Antibody Fv design against ParE

The target is the plasmid stabilization system protein ParE from Brevundimonas.

Target sequence: MKVRLSAQARTDLLGHIAWLDDRSPSAADRAEAAIYLAIDLLTLFPLSGSSCADSTRQFPVRFGRDGYVLRYQVMPDHLLVRRIFHSRQERD

Starting heavy (HC) and light (LC) chains, each numbered sequentially: VH: QVQLVQSGAEVKETGESLNISCKVSGNSKSSNIFSWVRQMPGNGLEWMGRIETQLRLINYRPSFQGHVTISADKSTSTAYLQWRSLKASDTAMYYCARVLLPRKRGFLITYVLDIWGQGTMVTVSS VL: EIVMTQSPLTLPVTPGAPASISCRSSQSLLFDDGNTYLDWYLQKPGQSPQLLIYLASKRFSGVPDRFSGSGSGTDFTLKISRVEAEDVGVYYCMQNLEYDDFGQGTRLEIK

Computed backbone of the complex, before any changes:
């Protein structure tokens, strides 16, 4: 199953990576790699996330102490990543 | 340098249970995703499902779901294929194969089965 | 499930001659990212399968350049420009757009 990122998810990703890059370029590179690896896993295992409201699912991304959460939706012919939250970020 | 080592050949009777294994050999920790592929005598290859061994994420071909169980031991990066009750039609060679994720920054380009185990022959007599 | 159909099922060739193996899918393997999700594998006698071609036309590392893949949509071809004795075995196409479905195989034989 192939993946697409929403406009908001692209903005989320750039924001998280930019925040880390300002503090540690090597951490930013590792965080980006961890997020893309998790997205790749979802293309292979689309139903592995926990169910949420509105037919969305969540999948954790391990990184450091907190990590990230992918909010996504399984569409008929692709997987749509809707949001990429930091783990302590409010997810409404 | 990475090898997949499968458990040895099995001779069983119908109704018996079976667990066969596939383990990464070598000094690489980069391989955590494996597929199981069946080859019935005189026939071609048939993909059964895949597993990610650290998070134990599983995806079955629908026709195999409920007939076999795919599982893993996280600490050893070992994948398993299990039957509760074997049928004569389960007689086949079973391969595990590593799922390689060749990727660029951004989206996954594809995945391939780049390294295959030696196979486990399972013979089920009625 | 995507049905993969290969022809011929058996292909006898003279050493040094070209060979061509066809694969057809029941659905298009072209995704809107411009990629075609078809792979080719070889199973030599008594051996496990090995990857030859991915994304319809890309040779995997270590695969000789006498192997080439082509096609898009539903029709695909594997070509061997000059068959060698070591090329004997069964060739499988596989789609990986939706699950993984193999063709029934083409057995290449030396005459």
């Amino acid at each position: 199953m192939k993946v697409r990122l929403s406009a908001q998810a692209r903005t989320d990703l750039l924001g998280h990576i930019a925040w880390l890059d300002d503090r540690s370029p090597s951490a930013a590179d590792r965080a980006e790699a961890a997020i893309y690896l998790a997205i790749d896993l979802l293309t292979l295992f689309p139903l592995s996330g926990s169910s949420c409201a509105d037919s969305t699912r969540q999948f954790p991304v391990r990184f450091g102490r907190d990590g990230y959460v992918l909010r996504y939706q399984v569409m008929p012919d692709h997987l749509l990543v809707r949001r990429i939250f930091h783990s302590r970020q409010e997810r409404d | 340098q990475v090898q997949l080592v499968q458990s040895g050949a099995e001779v069983k009777e119908t109704g018996e249970s079976l667990n066969i294994s596939c383990k990464v050999s070598g000094n690489s920790k980069s391989s955590n995703i494996f597929s199981w592929v069946r080859q019935m005598p005189g026939n071609g290859l048939e993909w059964m499902g895949r597993i990610e061994t650290q998070l134990r994420l599983i995806n079955y071909r629908p026709s195999f779901q409920g007939h076999v169980t795919i599982s893993a031991d996280k600490s050893t990066s070992t994948a398993y294929l299990q039957w509760r009750s074997l049928k004569a039609s389960d007689t086949a060679m079973y391969y595990c194969a590593r799922v390689l994720l060749p990727r660029k920054r951004g989206f996954l380009i594809t995945y391939v089965l780049d390294i295959w185990g030696q196979g486990t022959m399972v013979t089920v007599s009625s | 499930e995507i049905v993969m159909t290969q022809s011929p099922l058996t292909l006898p060739v003279t050493p040094g001659a070209p060979a061509s193996i066809s694969c057809r899918s029941s659905q298009s393997l072209l995704f809107d990212d411009g990629n075609t999700y078809l792979d080719w594998y070889l199973q030599k006698p008594g051996q496990s399968p090995q990857l030859l071609i991915y994304l319809a036309s890309k040779r995997f590392s270590g695969v000789p350049d006498r192997f080439s893949g082509s096609g898009s949509g539903t029709d695909f071809t594997l070509k061997i420009s000059r068959v060698e004795a070591e090329d004997v075995g069964v060739y499988y196409c596989m789609q990986n757009l939706e699950y993984d479905d193999f063709g029934q195989g083409t057995r290449l034989e030396i005459k």

All structures and effects on binding described here come from computational prediction, not measurement.

1. What does HC R56S/I109L do to the starting design? It is predicted to improve binding. Neither arginine nor serine at HC 56, in CDR-H2, holds a steady target contact, and leucine at HC 109, in CDR-H3, only grazes target Lys2, as isoleucine does. These contacts do not explain the gain. The variant becomes the template, the running best on which further changes are made.

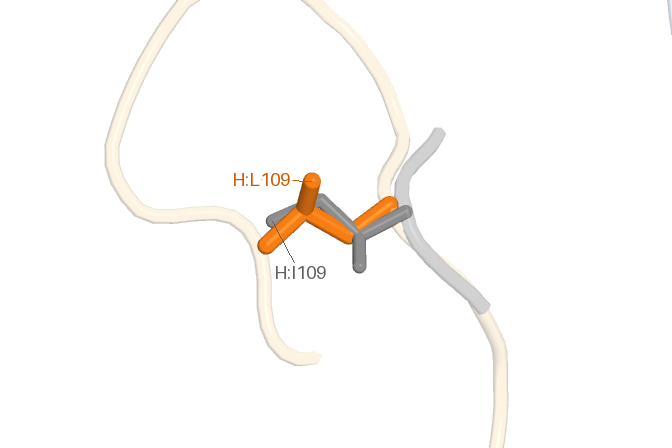
HC I109L, with no target residue near enough to draw; close-ups show old side chains in gray, new ones in orange and target residues in blue. These views use one predicted model apiece and draw its polar contacts as dashes; the text follows the consensus of the predictions, so the two can differ.

2. How does the template respond to HC S30T/S31Y/F107R? The predicted effect is strongly negative, and the variant cannot be placed reliably on the target. The CDR-H1 serines have no lasting contacts to lose, whereas HC Phe107 in CDR-H3 rests against target Tyr36. Giving up that aromatic packing could matter, but so could the added bulk in CDR-H1. The template stays.

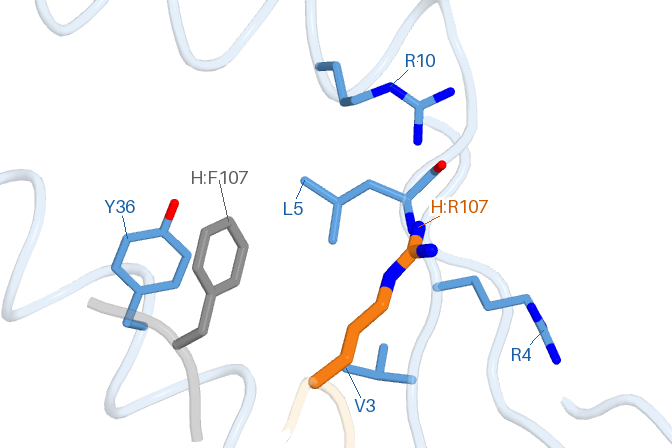
HC F107R, overlaid on the template's pose, with target Val3, Arg4, Leu5, Arg10 and Tyr36.

3. What about HC L100E/F107R? This pair is predicted to impair binding severely, again leaving no dependable binding mode. HC Leu100 has no steady target contact, though a charge there might disturb CDR-H3. The loss of the phenylalanine beside target Tyr36 is shared with trial 2, but neither trial tests it alone. Both changes are dropped.

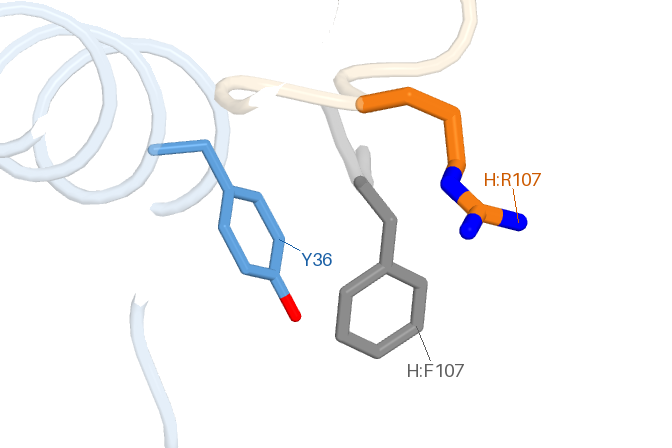
HC F107R near target Tyr36, overlaid on the template's pose.

4. What follows from HC L55V with LC F31Y? The predicted effect is sharply negative, with the binder's position left uncertain. In the template, HC Leu55 in CDR-H2 just brushes target Leu41, while LC Phe31 in CDR-L1 lies against target Lys2, Arg4 and His78. An added hydroxyl may fit poorly in that close setting, although the valine cannot be ruled out. Neither is kept.

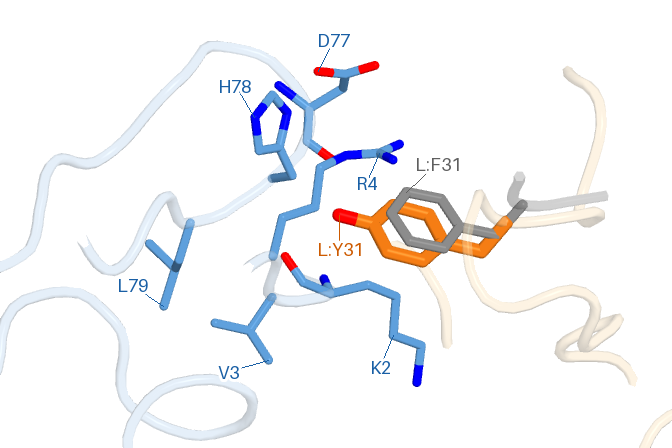
LC F31Y, overlaid on the template's pose, with target Lys2, Val3, Arg4, Asp77, His78 and Leu79.

5. How does HC F107R fare alongside LC E98R? The combination is predicted to improve binding. HC Arg107 preserves the packing against target Tyr36 and adds a salt bridge to Glu32 on the same helix. In CDR-L3, LC Glu98 has no steady contact, but arginine reaches target Met1 and Asp77, bringing a positive charge toward an acidic loop residue. HC Leu57 loses touch with target Ser48. Arginine at HC 107 is thus acceptable in this setting, perhaps because of its LC partner. This is the new template.

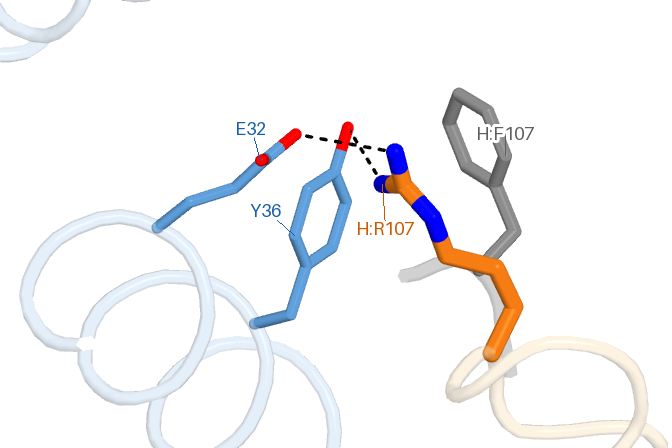
HC F107R with target Glu32 and Tyr36.

6. What happens with HC R103S/L108I? The predicted effect is negative. Both CDR-H3 positions engage target Asp40 in the template, HC Arg103 through a salt bridge and HC Leu108 through packing, and neither replacement keeps a steady contact. LC Arg98 also slips away from target Asp77. Serine is short and uncharged, and isoleucine branches closer to the backbone, so either could contribute. The template is retained.

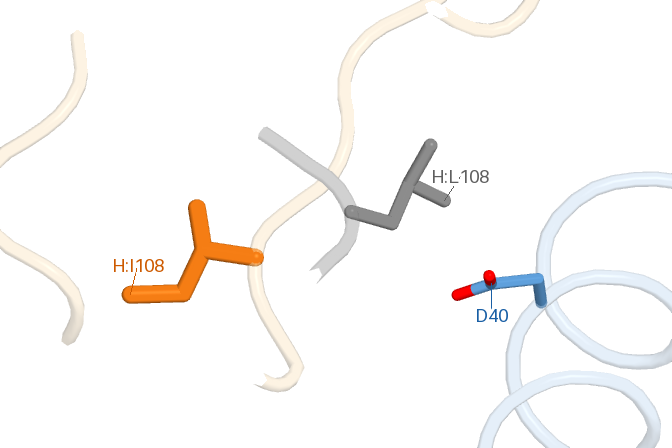
HC L108I with target Asp40.

7. What is the result of HC L55G/V99I with LC D32Y? Binding is predicted to be impaired. LC Tyr32 still lies against target Arg4 but cannot form the aspartate's salt bridge, and glycine removes the faint contact of HC 55 with target Leu41. HC Ile99 sits more firmly on target Leu44 than valine does, yet HC Ile33 and Leu101 lose that residue, and HC Leu57 loses target Phe59. The missing charge pair and disturbed packing plausibly outweigh the gain. Nothing carries forward.

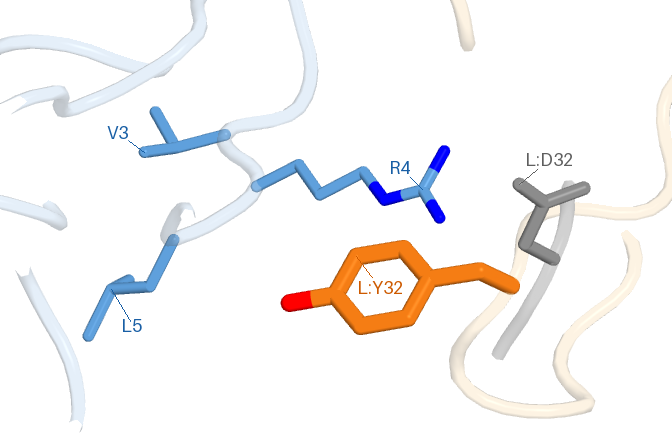
LC D32Y with target Val3, Arg4 and Leu5.

8. Where does HC R50V/I51Y/N59W lead? It is predicted to impair binding greatly. HC Arg50 and Asn59, in CDR-H2, each hydrogen-bond to the backbone of target Leu44, and both bonds disappear. Valine retains packing on target Phe45, tryptophan covers Phe45 and Pro46, and HC 51 remains marginal. HC Leu101 also leaves target Leu44, and HC Arg107 leaves target Tyr36. Hydrophobic contact appears a poor substitute for polar groups that satisfy the target's backbone, and the template stands.

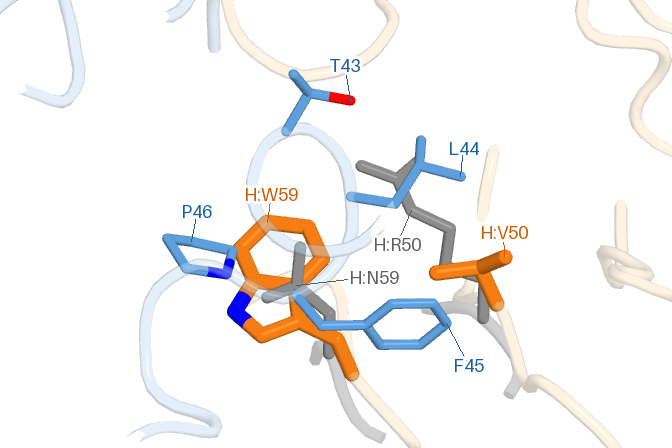
HC N59W/R50V with target Thr43, Leu44, Phe45 and Pro46.

9. What comes of HC G106L with LC R98E? The predicted effect is heavily negative, and no trustworthy complex emerges. The reversal replaces the arginine touching target Met1 and Asp77 with a charge that Asp77 could repel. HC Gly106 has no steady contact, but may give CDR-H3 flexibility that leucine denies. As in trials 2 and 3, HC Arg107 fares badly with LC Glu98, which suggests that LC Arg98 matters without isolating its effect. The variant is set aside.

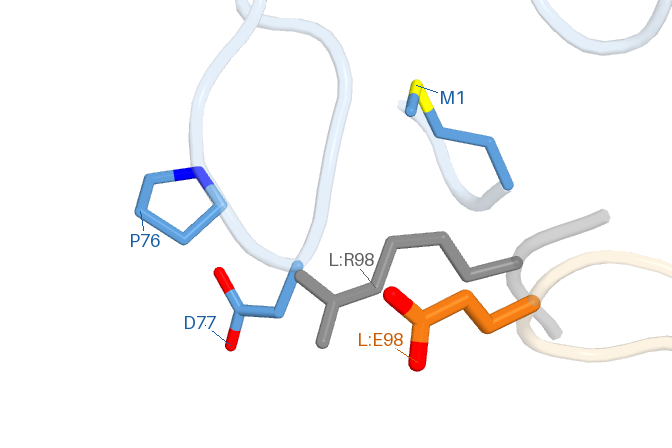
LC R98E with target Met1, Pro76 and Asp77.

10. How does binding respond to HC V99F with LC F31I? It is predicted to be much impaired, and the binder shifts on the target. LC Ile31 keeps target Lys2 but misses Arg4 and His78, which the phenylalanine ring reaches. HC Phe99 loses valine's light touch on target Leu44. LC Leu97 gains a backbone hydrogen bond to target Met1, but HC Ile33 and Leu101 leave target Leu44, and the salt bridge from HC Arg103 to target Asp40 breaks. With trial 4, this hints that LC 31 prefers phenylalanine. The template is unchanged.

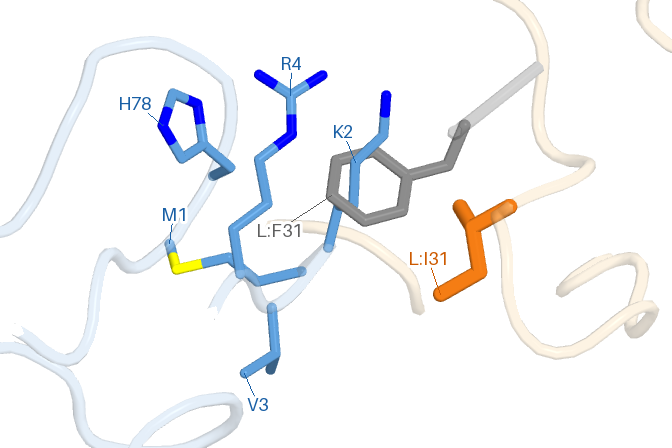
LC F31I with target Met1, Lys2, Val3, Arg4 and His78.

11. What is the effect of HC S31M/P102I with LC T36N? The predicted effect is positive. None of these positions, in CDR-H1, CDR-H3 and CDR-L1 respectively, contacts the target steadily before or after. However, HC Leu109 gains a backbone hydrogen bond to target Lys2. Removing the proline may let CDR-H3 settle differently, though no single change can be credited. All three enter the template.

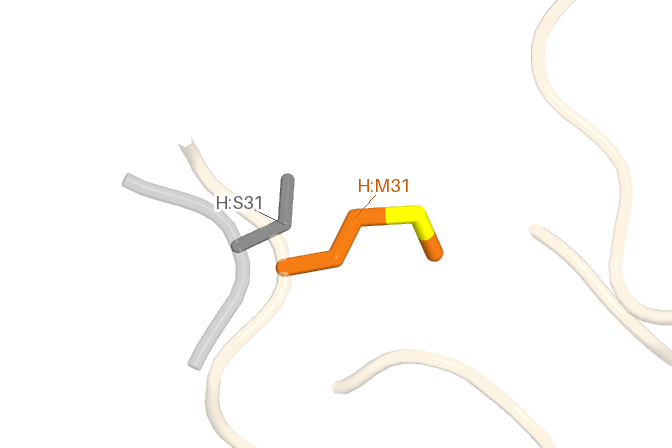
HC S31M, with no target residue within drawing range.

12. What does LC N35Y/N96T bring? The predicted effect is about neutral. Old and new residues alike, in CDR-L1 and CDR-L3, lack steady target contacts, which fits the lack of an effect. The changes are not adopted.

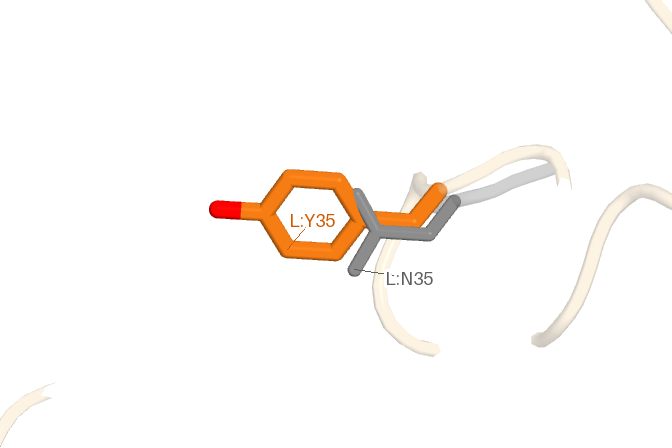
LC N35Y, with no target residue close enough to show.

13. How does HC M31Y/L100E/R105G turn out? It is predicted to impair binding. Unlike methionine, HC Tyr31 reaches target Leu37 and Leu41, and LC Leu97 picks up target Lys2. HC 100 and 105 have no steady contacts in either design, so the contacts do not account for the decline. A new glutamate or a flexible glycine might unsettle CDR-H3. The template remains.

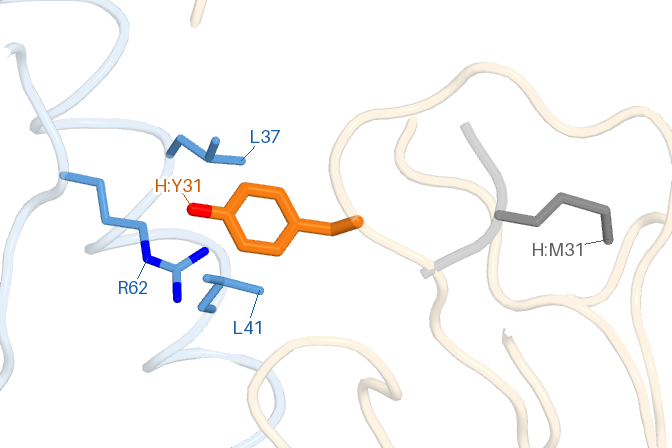
HC M31Y with target Leu37, Leu41 and Arg62, the template overlaid on the variant's pose.

14. What do HC I51G/L57V and LC Y37F do together? The predicted effect is strongly negative. The shorter HC Val57 keeps target Phe45 and gains Ser48, but no longer reaches Leu41 or Phe59. LC Phe37, in CDR-L1, still packs against target Lys2 but lacks the hydroxyl for tyrosine's hydrogen bond, and LC Phe31 loses target Arg4. HC 51 stays peripheral, although glycine could loosen CDR-H2. Losses on both chains probably add up, and none of the changes is kept.

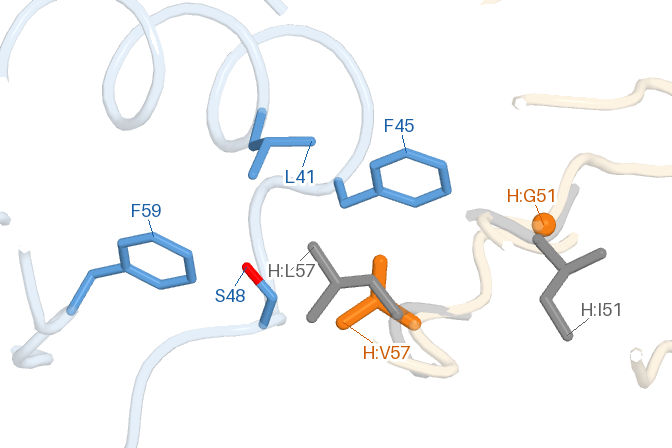
HC L57V/I51G with target Leu41, Phe45, Ser48 and Phe59.

15. What does HC S28T/M31Y yield? Predicted binding is essentially unchanged. HC 28, in CDR-H1, has no steady contact with either side chain, and HC Tyr31 only skims target Leu37. Tyrosine seems tolerated here, which points toward the CDR-H3 changes as the likelier burden in trial 13. The template stays.

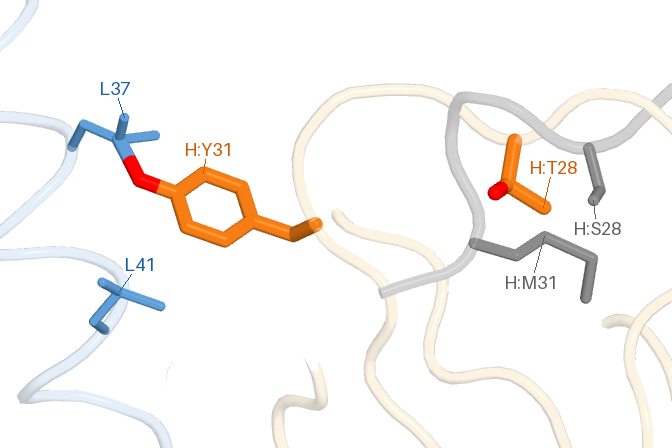
HC M31Y/S28T with target Leu37 and Leu41, the template overlaid on the variant's pose.

The best design is the one from trial 11, carrying HC S31M/R56S/P102I/F107R/I109L and LC T36N/E98R. It is predicted to bind far better than the start, with moderate confidence in the modelled interface.

Final sequence: VH: QVQLVQSGAEVKETGESLNISCKVSGNSKSMNIFSWVRQMPGNGLEWMGRIETQLSLINYRPSFQGHVTISADKSTSTAYLQWRSLKASDTAMYYCARVLLIRKRGRLLTYVLDIWGQGTMVTVSS VL: EIVMTQSPLTLPVTPGAPASISCRSSQSLLFDDGNNYLDWYLQKPGQSPQLLIYLASKRFSGVPDRFSGSGSGTDFTLKISRVEAEDVGVYYCMQNLRYDDFGQGTRLEIK

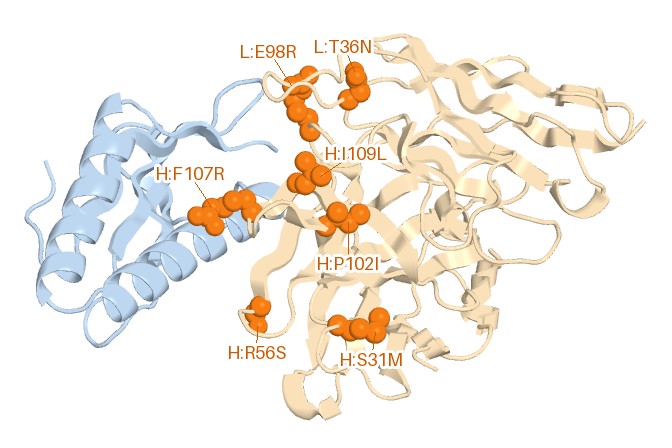
The final complex, with the target pale blue, the binder pale orange and side chains that differ from the start as orange spheres.

The predictions favor a binder that covers the target's hydrophobic patch around Leu41, Leu44, Phe45 and Phe59 with HC Ile33, Leu57, Leu101 and Tyr111, while HC Arg50 and Asn59 hydrogen-bond to the backbone of target Leu44. Acidic target residues are best met by arginines: HC 103 for Asp40, HC 107 for Glu32 and the nearby Tyr36, and LC 98 for Asp77. HC Leu108 adds packing on target Asp40 and Thr43. Target Lys2 and Arg4 suit a phenylalanine at LC 31, an acid at LC 32, a hydrogen-bonding tyrosine at LC 37 and the backbone of HC 109.

Although changes are tested only in groups, the predictions argue against trading these hydrogen bonds and salt bridges for nonpolar contact, shortening HC Leu57, enlarging HC Val99, putting glutamate at HC 100, or pairing HC Arg107 with LC Glu98.